The binder covered a face of the Thermoactinomyces head-tail adaptor protein made of β-strands and their adjoining loops, where aromatic and aliphatic side chains lay among arginines and lysines. Structures and outcomes alike were computed rather than measured, so every effect on binding is a prediction, untested by experiment.

Target sequence: MAWIPMKDKIKITKLEGIDGWGEPIWGESREVKGRISEQTRIVLNQNGEEVSSRYTLYVSPKEVIRYGDKIEFTDSSGLTISGEPLSIKAIKDYGGKVILRKVSLR

Starting binder, 78 residues: DPNEDLRGYPKLAVNLDSAREARRFVRLVERRGIKAVMEPIPKDDKGNWEVRIAFYDEKDFLRVIMIAIEEGFEFDVR

Structure prediction before any mutation:
């Protein structure tokens, strides 16, 4: 579970809903520790579309992150990044246990 | 498929942005003493490569995931 260093501070804000104008209604925010990898790549989003991703977040499998949530962190150059998950994947061991959660961000 | 004996276990696809980086990754895994079947393959016509890796031992699967994360390489489990 804690087999990789997770020193990056990440703020996660829950999506509670969508208002009558189509804008997000934000719920509670929480800070978690994770690992940010900064490598541009093409990933498939929820609709199966190819999209570009600049950041990959690795967090403990116990962290619940859902599509539509707001993810905020500071990148290696000091730039404040705010975005939502493009892809959320569970990394499983040979026994099928989720050992890591991987989230791709724009 | 050179990995038919290992078909029932998860495999890694580690993504690299050149053939040179793919070969370097293979050498890095080998230098760590990890026994695995590795197949560097062009991923597209834009110069992207992937290294497909099958493992004899789950410990090595976890070790290579850690290496990929440490080096900043993207990967998928298949």
């Amino acid at each position: 579970m804690a087999w990789i260093p997770m020193k990056d501070k990440i703020k996660i804000t829950k999506l509670e809903g969508i208002d009558g104008w189509g804008e997000p209604i934000w719920g509670e925010s929480r800070e978690v520790k994770g690992r940010i990898s900064e490598q541009t790549r093409i990933v498939l989003n929820q609709n199966g579309e190819e999209v570009s991703s600049r950041y990959t977040l690795y967090v403990s499998p116990k962290e619940v992150i859902r599509y539509g949530d707001k993810i905020e962190f500071t990148d290696s150059s000091g730039l404040t990044i705010s975005g939502e998950p493009l892809s959320i994947k569970a990394i499983k061991d040979y026994g099928g246990k989720v050992i890591l959660r991987k989230v791709s961000l724009r | 498929d050179p990995n038919e004996d290992l078909r029932g276990y998860p495999k890694l696809a580690v993504n690299l942005d050149s053939a040179r980086e793919a070969r370097r990754f293979v050498r890095l895994v080998e230098r760590r003493g990890i026994k695995a079947v590795m197949e560097p393959i062009p991923k597209d016509d834009k110069g992207n490569w992937e290294v497909r890796i099958a493992f004899y031992d789950e410990k090595d699967f976890l070790r290579v995931i850690m290496i990929a994360i440490e080096e900043g390489f993207e990967f998928d489990v298949r």

The binder met this face mainly through its third helix, its fourth strand and the loop between them. Each trial was compared with the best design so far, called the reference.

## Trial 1: E74V

In the modeled complex, E74V enhanced affinity and became the reference. The binder's loop residue Glu74 had formed salt bridges with the target's Arg41 and Lys102. Valine gave these up but kept the backbone hydrogen bond to target Gln39 and packed against Thr56, while the binder's Phe75 gained a backbone bond to target Tyr58. A shorter side chain may have let the loop seat better.

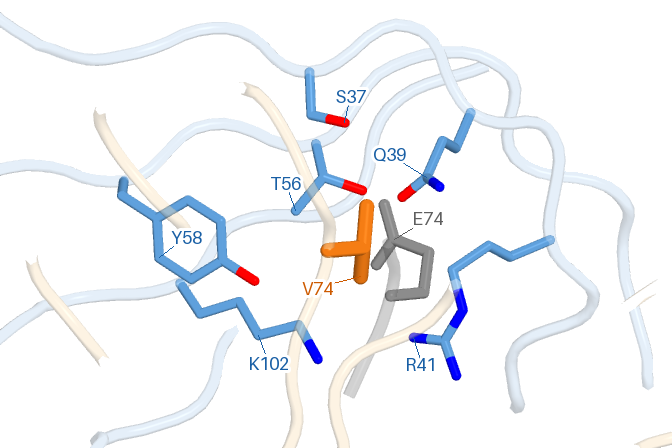
E74V near target Gln39, Arg41, Thr56 and Lys102, with the old side chain gray, the new one orange and target residues blue. Dashes in these pictures mark polar contacts in a single prediction; a bond that most other predictions lack is treated as absent in the text.

## Trial 2: I69L, E71R, V74D

Predicted affinity for I69L, E71R and V74D together improved, and all were kept. Asp74 restored the salt bridges to target Arg41 and Lys102 and added hydrogen bonds to Ser37 and Tyr58, plausibly combining a compact shape with a complementary charge. On the helix, Leu69 extended its packing from target Arg35 to Pro5 and Tyr58. Position 71 remained peripheral. No edit could be credited alone.

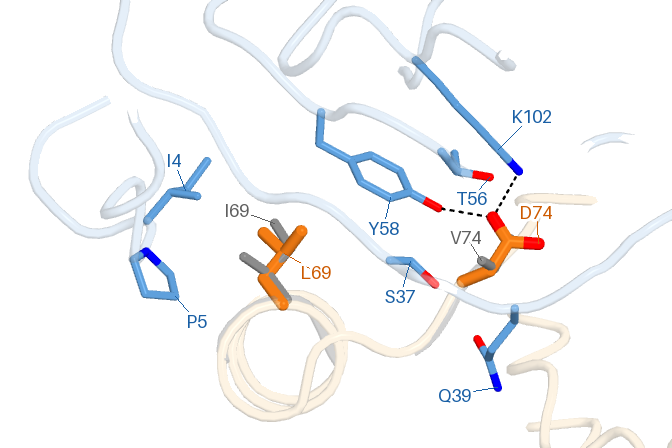
V74D and I69L with target Pro5, Ser37, Gln39, Tyr58 and Lys102.

## Trial 3: D74E, D76G

Once D74E and D76G were introduced, predicted binding became far weaker, and the reference stood. Glu74 retained the salt bridges but lost the hydrogen bond to target Tyr58. Gly76 lost its predecessor's salt bridge to target Lys102, and glycine may also have loosened the binder's strand.

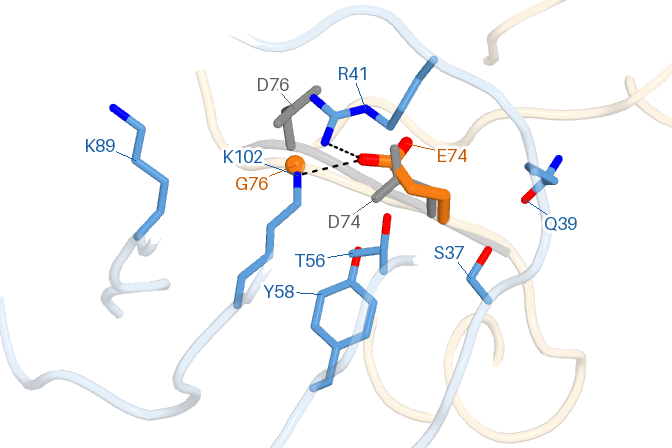
D74E and D76G with target Arg41, Tyr58, Lys89 and Lys102.

## Trial 4: E58N, F73L

The E58N, F73L variant was predicted to enhance affinity and became the reference. The binder's Glu58 had placed a negative charge beside the target's Asp93. Neutral Asn58 hydrogen-bonded to that aspartate and kept its hold on Tyr94. Relief of repulsion seemed the likeliest explanation, since position 73 only grazed the target before and after, though the edits were not separated.

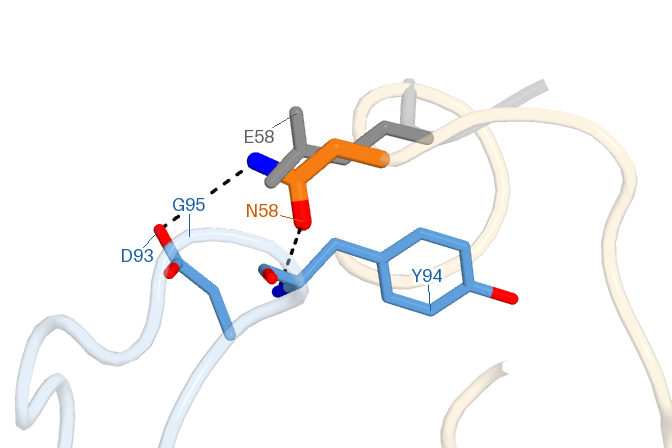
E58N beside target Asp93, Tyr94 and Gly95.

## Trial 5: L69W, F75V, D76S

Computed affinity for L69W, F75V and D76S was severely compromised, and they were dropped. No reliable pose emerged. In the reference, Leu69 lay against target Pro5, Arg35 and Tyr58, Phe75 covered Tyr58, Ile91 and Leu100, and Asp76 paired with Lys102. Crowding by tryptophan, lost packing or lost charge could each have contributed.

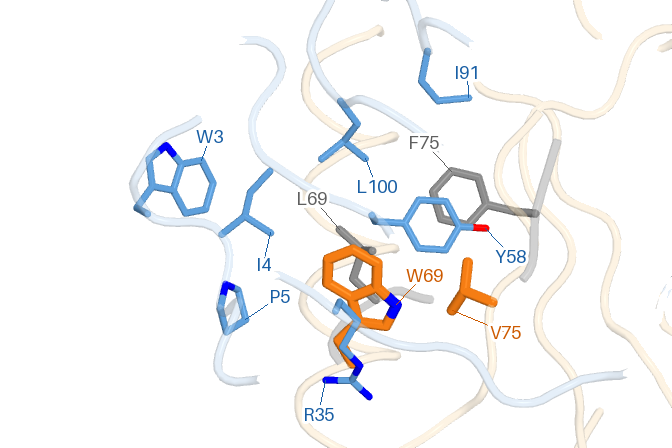
L69W and F75V with target Pro5, Arg35, Tyr58, Ile91 and Leu100.

## Trial 6: E70K, R71I, D76N

With E70K, R71I and D76N, the binder was expected to bind far more weakly, so the reference stayed. Asn76 offered target Lys102 only a neutral hydrogen bond, and Asp74 lost its salt bridge to target Arg41. Lys70 stopped packing on target Pro5 but made a backbone bond to Arg35, which Ile71 merely brushed. Making the binder more positive probably suited this basic surface poorly.

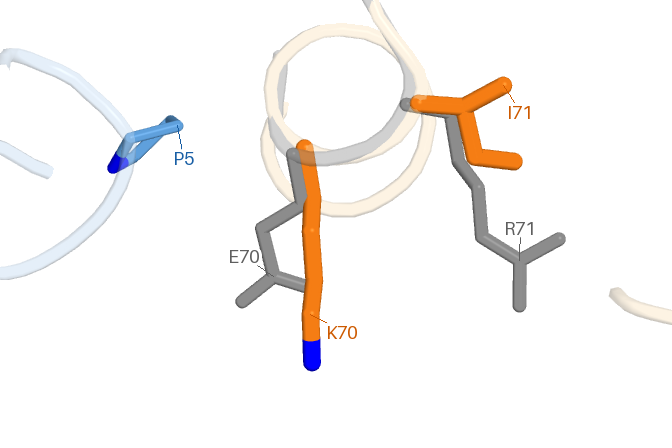
E70K and R71I with target Pro5.

## Trial 7: I65L, E70Y, V77P

Together, I65L, E70Y and V77P reduced modeled affinity and were discarded. Leu65 shifted from target Trp3 to Ile99 and Leu100, while Tyr70 stayed on Pro5 and Pro77 on Ile91. Farther away, the binder's Tyr9 and Pro10 lost contacts with target Tyr94, suggesting a small shift in seating.

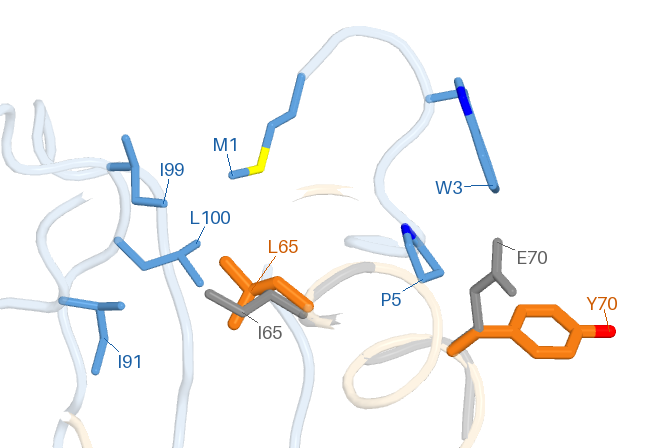
I65L and E70Y with target Trp3, Pro5, Ile99 and Leu100.

## Trial 8: D45P, K46N, G72A

Predicted affinity for D45P, K46N and G72A improved, giving a new reference. Binder positions 45 and 46 made no lasting target contact, and Ala72 kept glycine's backbone bond to target Ser37. The binder's Lys43 no longer sat near the like-charged target Arg41. That, or stiffer loops, may have helped, but the edited residues' own contacts did not explain the gain.

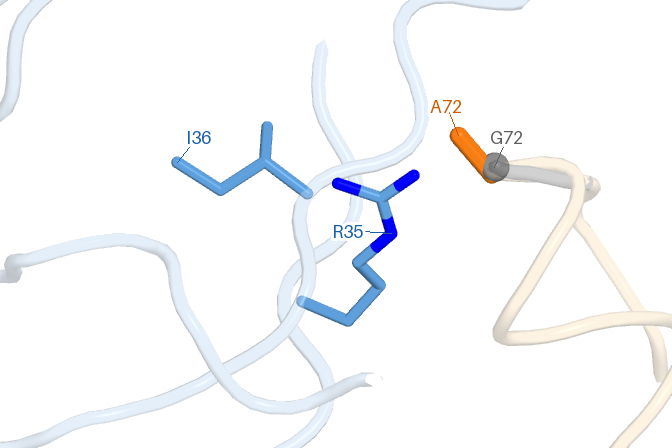
G72A near target Arg35 and Ile36.

## Trial 9: I65L, E70Y, F75V

After I65L, E70Y and F75V, the model indicated a weaker binder, and the reference held. Contacts at binder positions 65 and 70 were unchanged. Val75 preserved the backbone bonds to target Tyr58 and Lys102 but no longer reached Ile91 or Leu100, so it was probably too small for this hydrophobic patch.

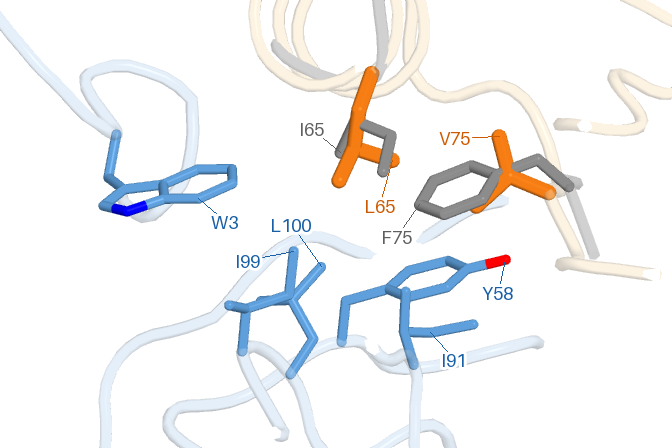
F75V and I65L with target Tyr58, Ile91, Ile99 and Leu100.

## Trial 10: F55H, M66Y

The F55H, M66Y variant was roughly neutral for predicted affinity and was not adopted. Tyr66 spread over target Trp3, Ile4 and Pro5, where methionine had packed only on Trp3. His55, however, lost the backbone bond to target Tyr94. Gains and losses may have cancelled.

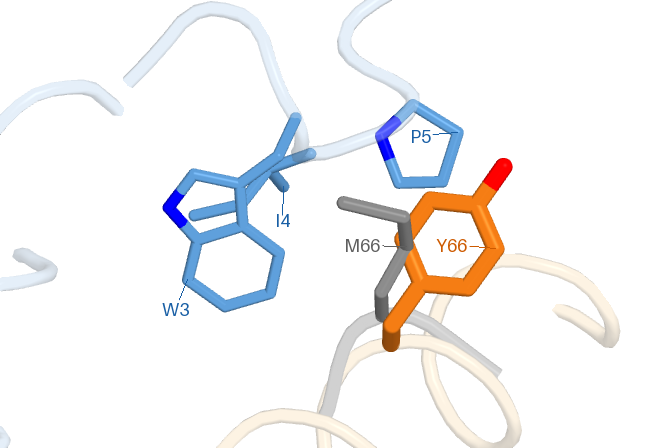
M66Y with target Trp3, Ile4 and Pro5.

## Trial 11: Y9F, E70F

Computed affinity for Y9F with E70F was essentially unaltered, as was the reference. Phe9 packed on target Tyr94 as tyrosine had, and Phe70 reproduced glutamate's packing on Pro5 and backbone bond to Arg35. Neither contact appeared to need a polar side chain.

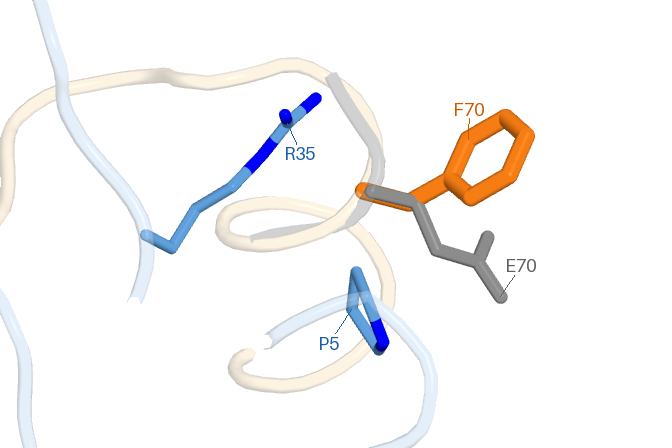
E70F with target Pro5 and Arg35.

## Trial 12: N48T, F75V, D76G

Introducing N48T, F75V and D76G made for a far weaker binder in the prediction, and they were set aside. Val75 again fell short of target Ile91 and Leu100, and Gly76 forfeited salt bridges to Arg41 and Lys102. Thr48 lost only a glancing contact with target Thr40, so the strand edits were the likelier cause.

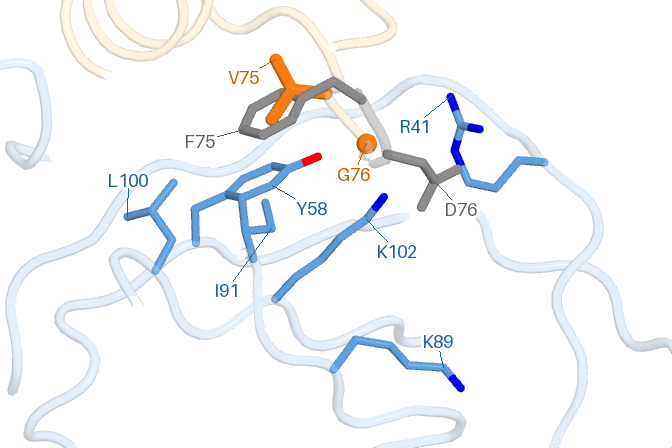
F75V and D76G with target Arg41, Ile91, Leu100 and Lys102.

## Trial 13: D57L, I65L, E70L

Combining D57L, I65L and E70L sharply reduced predicted affinity, leaving the reference in place. The variant could not be placed with confidence. Asp57 and Ile65 had only skimmed the target, and Glu70 had rested on target Pro5, so the old contacts explained little.

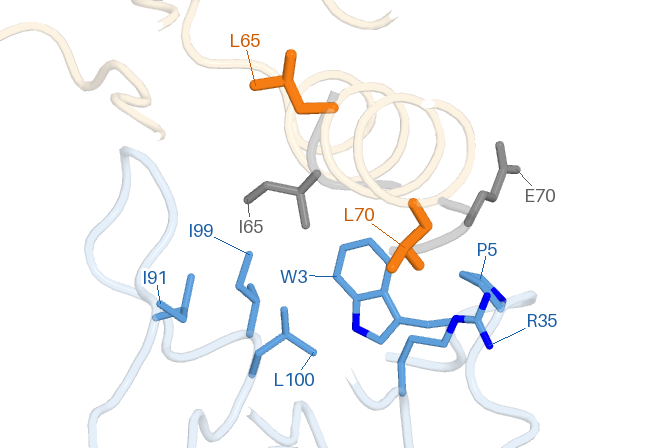
E70L and I65L laid onto the reference pose, with target Pro5, Arg35, Ile99 and Leu100.

## Trial 14: L16V, R71K

Modeled affinity for L16V with R71K was about the same, and neither was kept. Val16 lightly touched target Gln39 and Arg41, and Lys71 brushed Arg35 as arginine had. Both were conservative changes at the rim, presumably with little at stake.

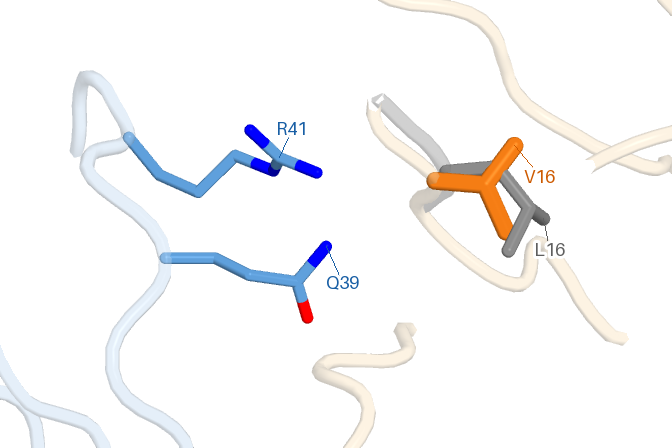
L16V near target Gln39 and Arg41.

## Trial 15: F55Y, L62V, F75Y

Carrying F55Y, L62V and F75Y, the binder was predicted to be much weaker, and the reference stood. No dependable complex was obtained. Phe55 had bonded to target Tyr94 through its backbone, and Leu62 had been marginal. A hydroxyl at position 75 might have been hard to bury against target Ile91 and Leu100, but this was not isolated.

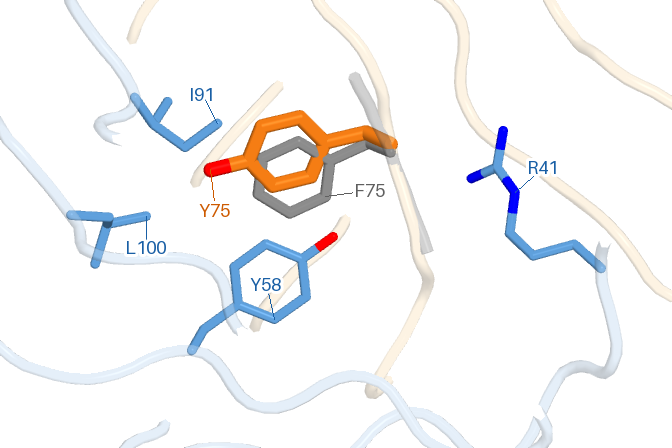
F75Y with target Tyr58, Ile91 and Leu100.

## Trial 16: D57V, L69E, F75M

The D57V, L69E, F75M variant greatly reduced computed affinity and was dropped. Its pose was uncertain. Besides changing the peripheral Asp57, it put a charge where Leu69 had packed on target Pro5 and Tyr58, and replaced Phe75's ring with a flexible chain. Either could have disrupted the nonpolar contact.

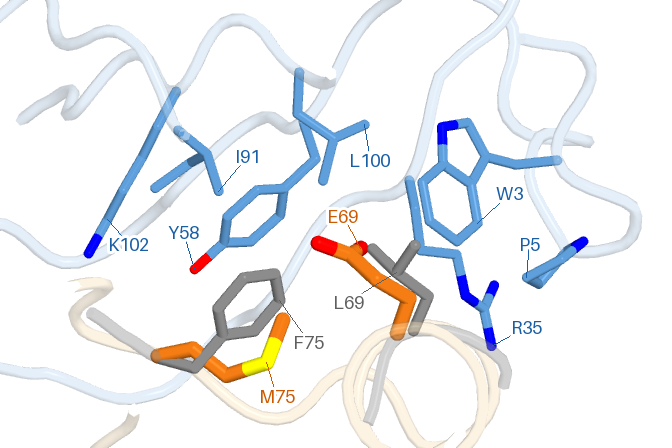
L69E and F75M laid onto the reference pose, with target Pro5, Arg35, Tyr58 and Ile91.

## Trial 17: F55M, D57V

Predicted affinity for F55M with D57V was severely compromised, and they were not kept. Again no convincing pose emerged. Phe55's backbone bond and Asp57's faint contact with target Tyr94 hardly explained this. Every hydrophobic replacement of Asp57 had accompanied such a result, hinting that it supported the binder's loop leading into the helix.

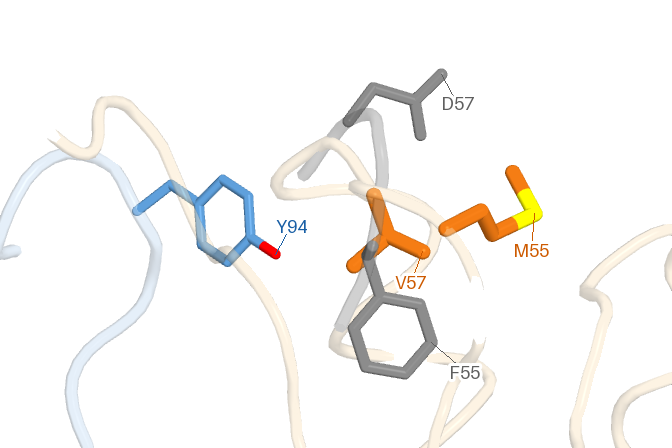
F55M and D57V laid onto the reference pose, beside target Tyr94.

## What the target favored

The best design came from trial 8 and carried D45P, K46N, E58N, I69L, E71R, G72A, F73L and aspartate at 74. Its interface was modeled confidently, and it was predicted to bind far better than the start.

Final binder: DPNEDLRGYPKLAVNLDSAREARRFVRLVERRGIKAVMEPIPKDPNGNWEVRIAFYDNKDFLRVIMIALERALDFDVR

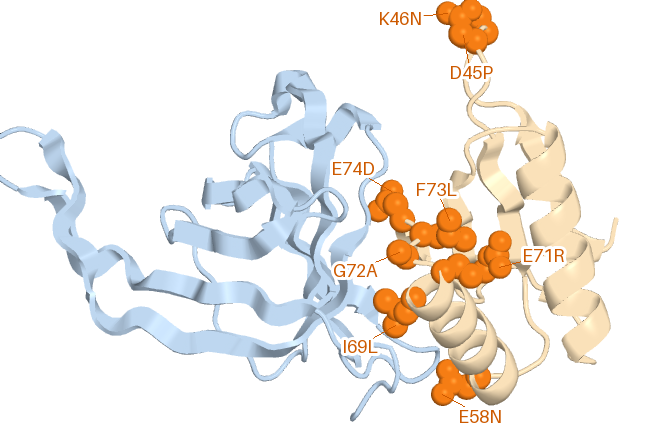
The final complex, with the target pale blue, the binder pale orange and side chains differing from the start as orange spheres.

The predictions favored short acidic side chains at binder positions 74 and 76, facing the target's Arg41 and Lys102, with phenylalanine at 75 covering Tyr58, Ile91 and Leu100. Backbone hydrogen bonds from binder residues 72, 74 and 75 held this segment against the target. On the helix, they favored leucine at 69 against target Pro5 and Tyr58, and neutral, polar asparagine at 58 beside Asp93. The binder's Tyr9, Pro10 and Phe61 packed around target Tyr94.

The predictions argued against placing an acid beside target Asp93, removing the binder's charge at 76, replacing Phe75 or Leu69, putting leucine at 65, or making position 57 hydrophobic. Those edits came in combinations, so the most persuasive warnings were the recurring ones, especially at binder positions 75 and 76.